# Mutations in a minibinder against Rubrobacter ribonuclease VapC

The target was ribonuclease VapC from Rubrobacter.

Target sequence: MSYPFRAAVLDTSVAVKWFVPEEGSERATSLRRAHLEGEIQLYVPDLLLMELANALRYTSLLSEERILDGLATFSALDISIVPFSIEALRASIALSLEQDLAVYDAYFLAVAQELGLPFITADRKMLSRFTSEDGAVALGSI

Starting binder sequence: MTPEEELQLVNDFLYNSKKQFEAAPIEEVDALLEELERQIEAVDFTKFNKRNMMDNVEDFHIIRLKAYARRAAQ

Predicted structure:
């Protein structure tokens, strides 16, 4: 599959589908494959790592060993981790207040905007608040 | 078998498959992929779960090859 862009930022709503099979997992898996094959470069804010760990924590039947293995599997993908950015934080506060969103949610889009990259999300709240002109791309559209 | 029991077996299969790729000598990883694919084809699981298993073992194979290439370049 060919994507309309060569790099993108994604959020936890996409990454969790790699570990917890659900609606949209096929599209998330295609994105992961494209990254592994060098067709697209994926980026995540470092905040994603905490959110992913938390999501796996609340998945039933996973032991500590299996949660840690999930995080190790994520690390092995060699996705670019964007370190904390005070500029992105400042932008996220404005987005948060303008759109009535948690700063954490807005931060993902703010990081993408700072990098000049599309923001891929499966989060309906984010897609209801932001458009392609903001850089938001529905996982289900690609 | 219940959907929950099938999912547990899928998770166990993927965990074990990943460990096998990590442990296998590089010259054996292509054969490992073929064997795991045969195992997936043989199980009576839902189409959704079998696709998930296939996609993941194929990605484990790619990941293993890339790790090998990085070490060879050091």
């Amino acid at each position: 599959m060919s994507y309309p862009f060569r790099a993108a930022v994604l959020d936890t709503s996409v990454a969790v589908k790699w570990f917890v099979p659900e609606e949209g997992s096929e599209r998330a898996t295609s994105l992961r494959r494209a990254h592994l094959e060098g067709e697209i470069q994926l980026y995540v804010p470092d905040l994603l790592l905490m959110e992913l760990a938390n999501a796996l924590r609340y998945t039933s039947l996973l032991s500590e060993e299996r949660i840690l293995d999930g995080l190790a599997t994520f690390s092995a993908l060699d996705i670019s981790i964007v370190p904390f950015s005070i500029e992105a934080l400042r932008a996220s506060i404005a987005l948060s207040l303008e759109q009535d969103l948690a700063v954490y949610d807005a931060y993902f889009l703010a990081v993408a905007q700072e990098l000049g990259l599309p923001f891929i999300t499966a989060d309906r709240k984010m897609l209801s608040r932001f458009t392609s002109e903001d850089g938001a791309v529905a996982l289900g559209s690609i | 078998m219940t959907p929950e029991e099938e999912l547990q077996l899928v998770n166990d299969f993927l965990y074990n498959s990943k460990k096998q790729f990590e442990a296998a000598p590089i010259e054996e990883v292509d054969a490992l992929l073929e064997e795991l694919e045969r195992q997936i084809e043989a199980v009576d699981f839902t189409k959704f779960n079998k696709r998930n298993m296939m996609d993941n073992v194929e990605d484990f194979h790619i990941i293993r090859l890339k790790a090998y290439a990085r070490r060879a370049a050091q």

All structures and outcomes described here were computed, and none came from a binding measurement.

## Step 1. K66Y

Lys66, in the binder's third helix, hydrogen-bonded to the backbone of target Leu36. Its replacement by tyrosine was predicted to be strongly deleterious. The variant could not be placed reliably on the target. A rigid ring may have been a poor substitute for the flexible lysine, and the starting design remained the template.

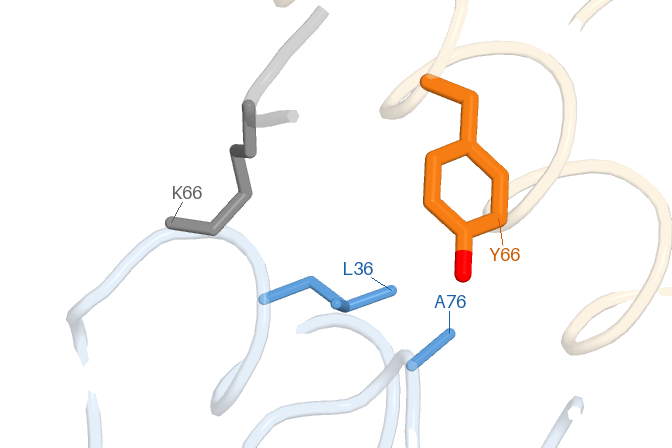
K66Y overlaid on the template's pose near target Leu36 and Ala76, with the old side chain gray, the new one orange and target residues blue. Throughout, dashed lines are the polar contacts of just the one model drawn; some don't hold up in repeat predictions, and the text doesn't count them.

## Step 2. Y15R/K18R

Two first-helix residues became arginine. Tyr15 had hydrogen-bonded to target Glu65 and rested against Arg66 and Asp69, while Lys18 had formed a salt bridge with Asp69 and touched Thr73. Predicted binding was much weaker. Both arginines paired with Asp69, and Arg18 hydrogen-bonded to Thr73, but these contacts apparently could not replace the tyrosine's packing and hydrogen bond.

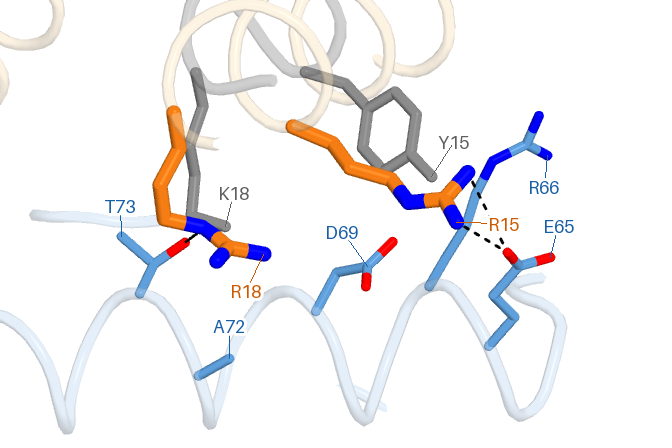
Y15R/K18R with target Glu65, Arg66, Asp69 and Thr73.

## Step 3. N11F

Phenylalanine replaced Asn11, a first-helix residue that only grazed target Arg66. The variant was expected to be a far weaker binder than the template. No dependable pose emerged, so the contacts offered no explanation.

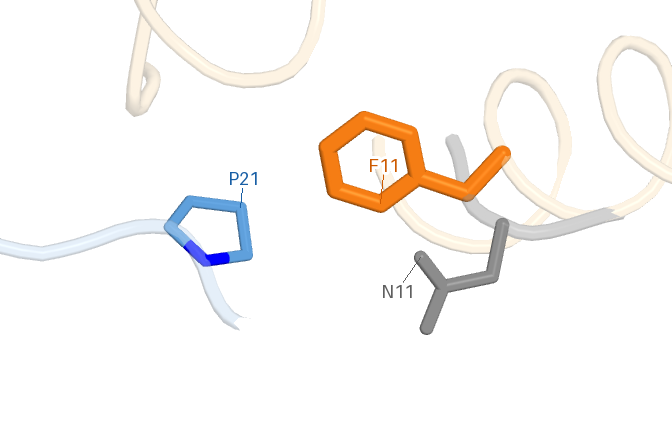
N11F overlaid on the template's pose beside target Pro21.

## Step 4. E58K/I62L

Both mutations altered third-helix contacts with target Arg33, which formed a salt bridge with Glu58 and lay against Ile62. The result was a poorer predicted binder. Lys58 scarcely reached Arg33, Leu62 packed against target Leu36 instead, and binder Ile63 gained contact with Leu77. Reversing the charge beside an arginine was a likely cause, although the two mutations were not separated.

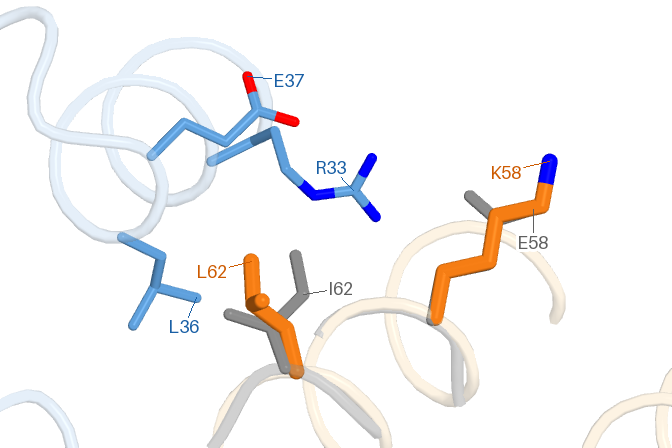
E58K/I62L with target Arg33, Leu36 and Glu37.

## Step 5. D55S/I62S

Serine replaced binder Asp55, which touched target Thr29 and made a backbone hydrogen bond to Arg33, and Ile62, which leaned on Arg33. The pair was predicted to be highly deleterious. The modelled complex was uncertain. Two small side chains of modest helix propensity may have reduced both packing and helix stability.

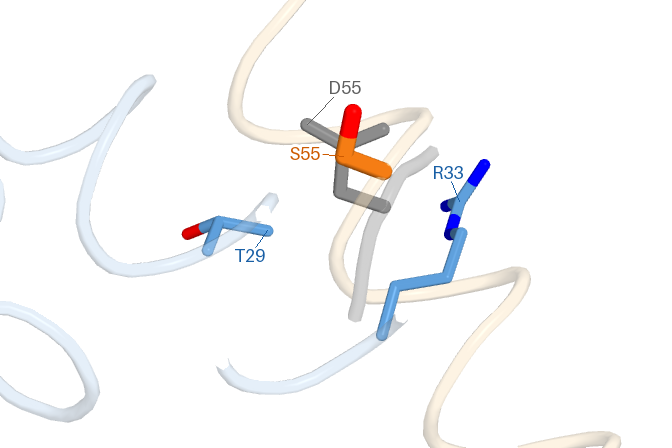
D55S with target Thr29 and Arg33.

## Step 6. N11L/K66I

Aliphatic residues replaced binder Asn11, in marginal contact with target Arg66, and Lys66, the partner of the Leu36 backbone. Predicted binding was far weaker, and no reliable pose was found. Isoleucine cannot donate a side-chain hydrogen bond, so losing the lysine may have mattered as in step 1, though N11L could also have contributed.

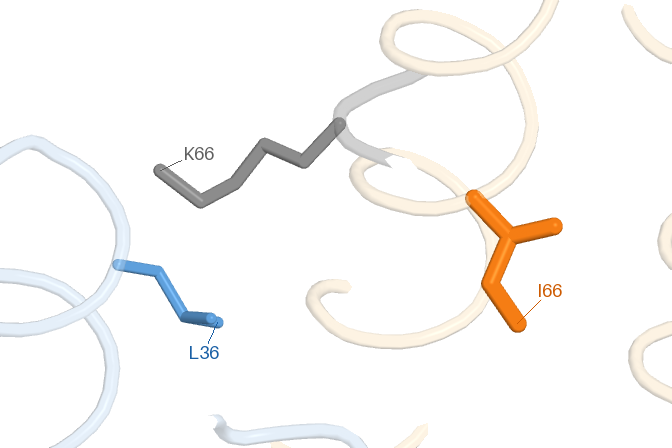
K66I overlaid on the template's pose beside target Leu36.

## Step 7. Y15Q/K18L

This step changed binder Tyr15 and Lys18, which together covered target Glu65, Arg66, Asp69 and Thr73. A much poorer predicted binder resulted, and its position on the target was unresolved. Removing both the aromatic ring and a positive charge probably left too little to hold this largely charged stretch of helix.

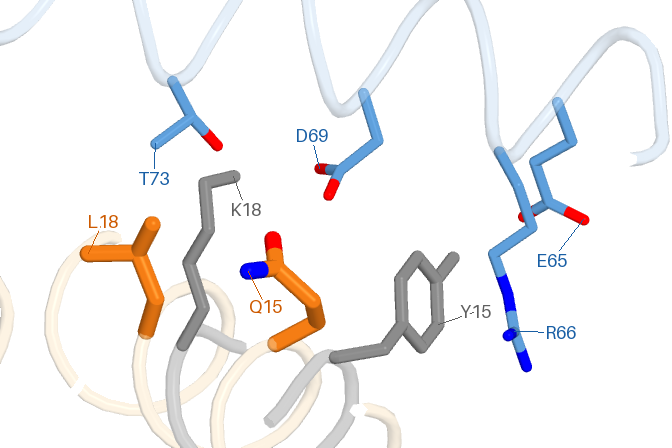
Y15Q/K18L overlaid on the template's pose with target Glu65, Arg66, Asp69 and Thr73.

## Step 8. D59A

Asp59 in the third helix bridged target Arg32 and Arg33 and touched Leu36. Truncation to alanine was predicted to be deleterious. Ala59 made only glancing contacts, and binder Ile62 and Ile63 lost their packing on Arg33 and Leu36. Binder Asp55 exchanged its backbone hydrogen bond to Arg33 for a salt bridge and bonded to Thr29, but this seemed not to compensate for a carboxylate that had engaged two arginines.

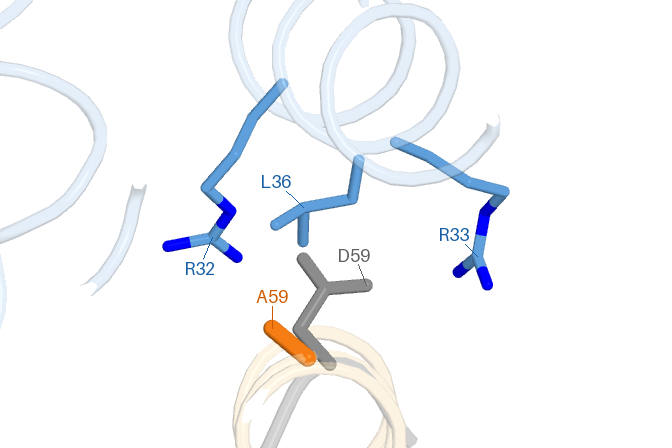
D59A with target Arg32, Arg33 and Leu36.

## Step 9. Y68H/R71A

Tyr68 and Arg71, near the binder's C-terminus, had no persistent target contact and became histidine and alanine. Predicted binding was stronger, and the variant became the template. Neither new residue engaged the target, although binder Ile63 now also packed against Leu77. The effect may have been indirect, through the seating of the third helix, and could not be assigned to either mutation.

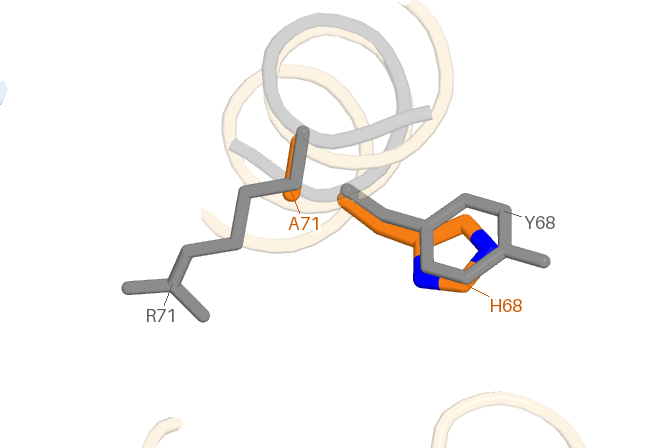
Y68H/R71A, with no target residue close enough to be drawn.

## Step 10. N11F/E37K

The phenylalanine mutation at Asn11, which brushed target Arg66, was combined with a charge reversal at binder Glu37, a second-helix residue without lasting target contact. The pair was predicted to be beneficial and was carried forward. Phe11 settled against target Pro21, Leu61 and Leu62, and binder Leu7 gained contact with Leu61, while Lys37 stayed out of the interface.

Covering this nonpolar patch with an aromatic ring was a plausible source of the gain. However, N11F alone had been strongly unfavorable in step 3, so any benefit appeared to depend on E37K, Y68H/R71A or both. The contacts did not reveal why.

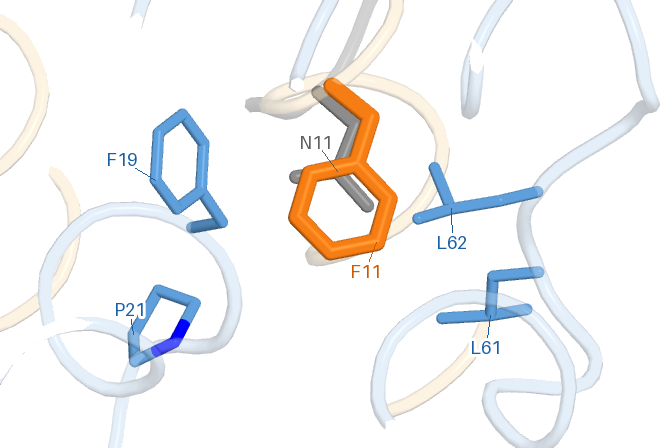
N11F with target Phe19, Pro21, Leu61 and Leu62.

## Step 11. E4L/I63F

Leucine replaced first-helix Glu4, which lay against target Leu61, and phenylalanine replaced third-helix Ile63, which touched Leu36 and Leu77. This variant was expected to be a much weaker binder than the new template. It had no well-defined pose. Although both sites faced leucines, the ring may have been too bulky at position 63, or the loss of Glu4 may have mattered.

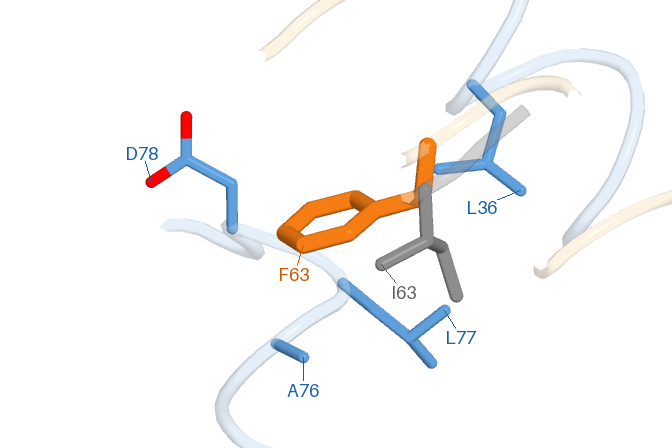
I63F with target Leu36, Ala76, Leu77 and Asp78.

## Step 12. E4W/D55T

Binder Glu4, next to target Leu61, became tryptophan, and Asp55, next to Thr29 and Arg33, became threonine. Predicted binding was weaker. Thr55 preserved both the packing and the backbone hydrogen bond, whereas Trp4 only skimmed target Ser60. Binder Phe11 lost contact with Leu62, and binder Arg70 lost the salt bridge it made with Asp78 in the template, suggesting a small shift across the interface.

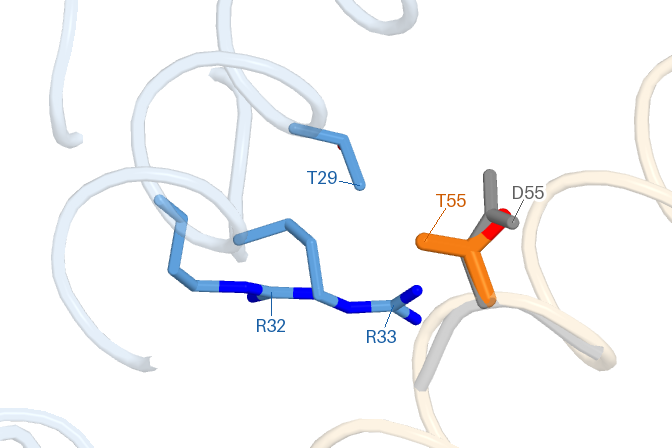
D55T with target Thr29, Arg32 and Arg33.

## Step 13. K18E/I62R

Glutamate replaced binder Lys18, the partner of target Asp69 and Thr73, and arginine replaced Ile62, which rested on Arg33. The combination was predicted to be severely deleterious, and no trustworthy complex was obtained. Each mutation would have put like charges together in the template's pose, so repulsion at either site was a reasonable explanation.

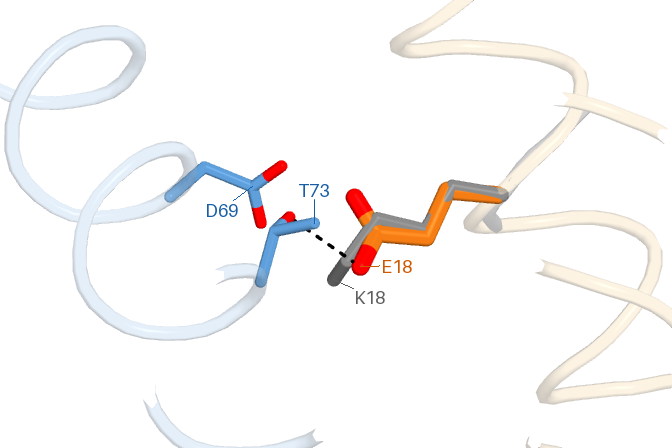
K18E with target Asp69 and Thr73.

## Step 14. F48R/I62M

In the third helix, Phe48 covered target Pro21 and Glu22, and Ile62 contacted Arg33. Changing them to arginine and methionine gave a far poorer predicted binder. Arg48 hardly engaged target Glu22 and Glu23 despite its complementary charge, and Met62 lay on target Leu36 and Glu37. Loss of the ring against proline, of the packing on Arg33, or of both was probably responsible.

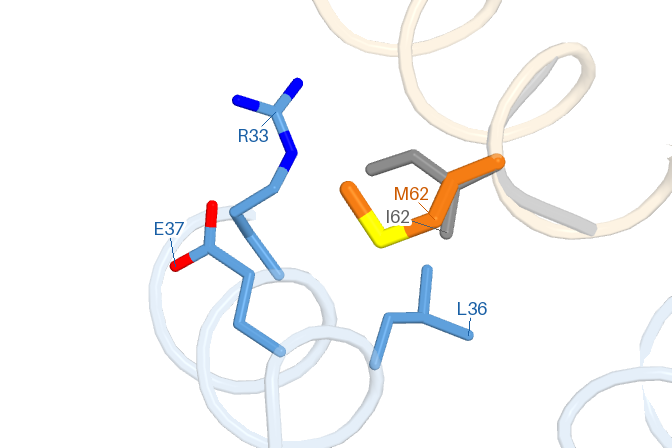
I62M with target Arg33, Leu36 and Glu37.

## Step 15. D12Y/Y15W

Binder Asp12, which formed a salt bridge with target Arg66, became tyrosine, and Tyr15, which hydrogen-bonded to Glu65, became tryptophan. Predicted binding was markedly weaker. Trp15 retained the packing on Glu65, Arg66 and Asp69 but not the hydrogen bond, and Tyr12 made little contact with Arg66. Extra aromatic surface seemed a poor exchange for two polar interactions.

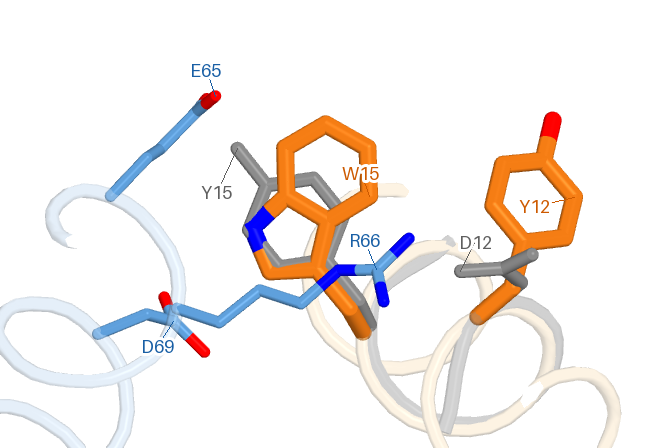
D12Y/Y15W with target Glu65, Arg66 and Asp69.

## Step 16. D59E/R70E

Two third-helix residues became glutamate: Asp59, paired with target Arg32 and Arg33, and Arg70, paired with Asp78. The variant was expected to be a far weaker binder, and its placement was uncertain. The longer acid may have fitted the arginine pair badly, and Glu70 may have repelled Asp78.

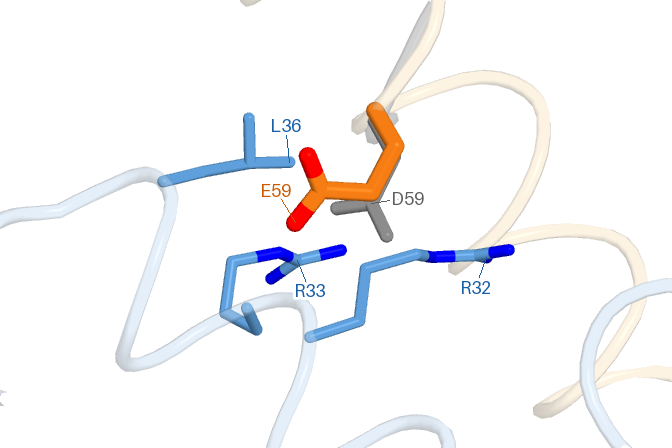
D59E overlaid on the template's pose with target Arg32, Arg33 and Leu36.

## Step 17. Y15N

Binder Tyr15, lying across target Glu65, Arg66 and Asp69, was changed alone to asparagine. The mutation was predicted to be strongly deleterious. Asn15 barely reached Arg66 and Asp69. Binder Lys18 and Lys19 both lost their salt bridges with Asp69, and Lys19 paired with Glu65 instead. The tyrosine thus appeared to position its neighbors as well as supply contacts of its own.

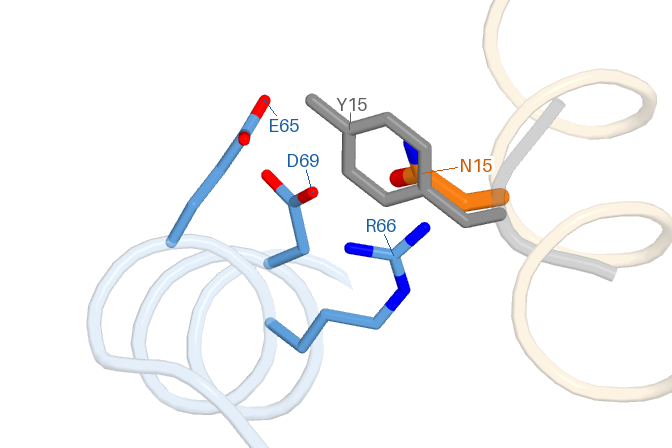
Y15N with target Glu65, Arg66 and Asp69.

## Step 18. N52F

Phenylalanine replaced third-helix Asn52, which had only faint contact with target Pro21. The variant was a better predicted binder and became the template. Phe52 packed against target Trp18, Phe19, Val20, Pro21 and Ser25. Binder Lys18 also gained a hydrogen bond to Thr73, and Ile62 reached Leu36. The ring probably buried a largely nonpolar surface that the small amide had left uncovered.

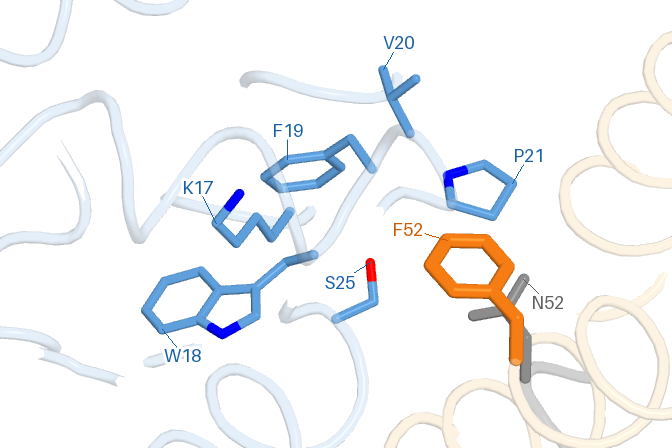
N52F with target Trp18, Phe19, Val20, Pro21 and Ser25.

## Step 19. R70H

Arg70, near the end of the third helix, formed a salt bridge with target Asp78. Its mutation to histidine was predicted to be roughly neutral, and the template was retained. His70 made no sustained target contact, suggesting that this peripheral ion pair contributed little.

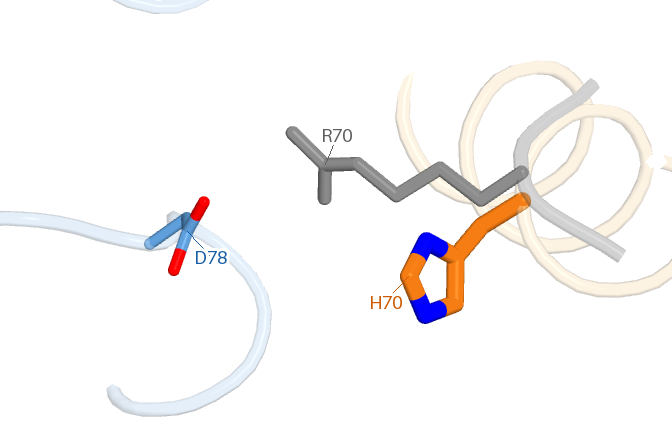
R70H with target Asp78.

## The final design and what the predictions favored

The best design came from step 18. It carried N11F/E37K/N52F/Y68H/R71A, had a confidently modelled interface, and was expected to be a much stronger binder than the starting design.

Final binder sequence: MTPEEELQLVFDFLYNSKKQFEAAPIEEVDALLEELKRQIEAVDFTKFNKRFMMDNVEDFHIIRLKAHARAAAQ

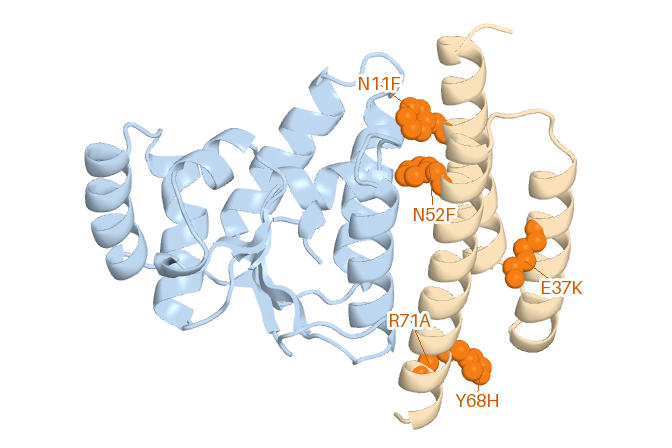
The final complex, with the target pale blue, the binder pale orange and side chains that differ from the start as orange spheres.

The predictions favored aromatic side chains around target Pro21. Binder Phe52 gave the only gain traced to a single mutation, with Phe48 on the same loop and Leu7 and Phe11 extending the cover to target Leu61. Phe11 was favored only alongside other mutations.

Elsewhere, the predictions favored keeping closely matched polar groups. On the binder's first helix, these were tyrosine at 15, an acid at 12 facing target Arg66, and lysines at 18 and 19 facing Asp69. On the third, they were aspartate at 59 for target Arg32 and Arg33, an acid at 58, and lysine at 66 for the Leu36 backbone, with isoleucines at 62 and 63 providing packing. Single mutations supported the choices at 15, 59 and 66, while the others rested on paired mutations or contacts alone. Arg70 appeared dispensable.

The predictions disfavored variants that put like charges together, shortened Tyr15 or Asp59, or traded established polar contacts for hydrophobic bulk. Added rings were favored only where a barely engaged residue lay beside a nonpolar patch on the target.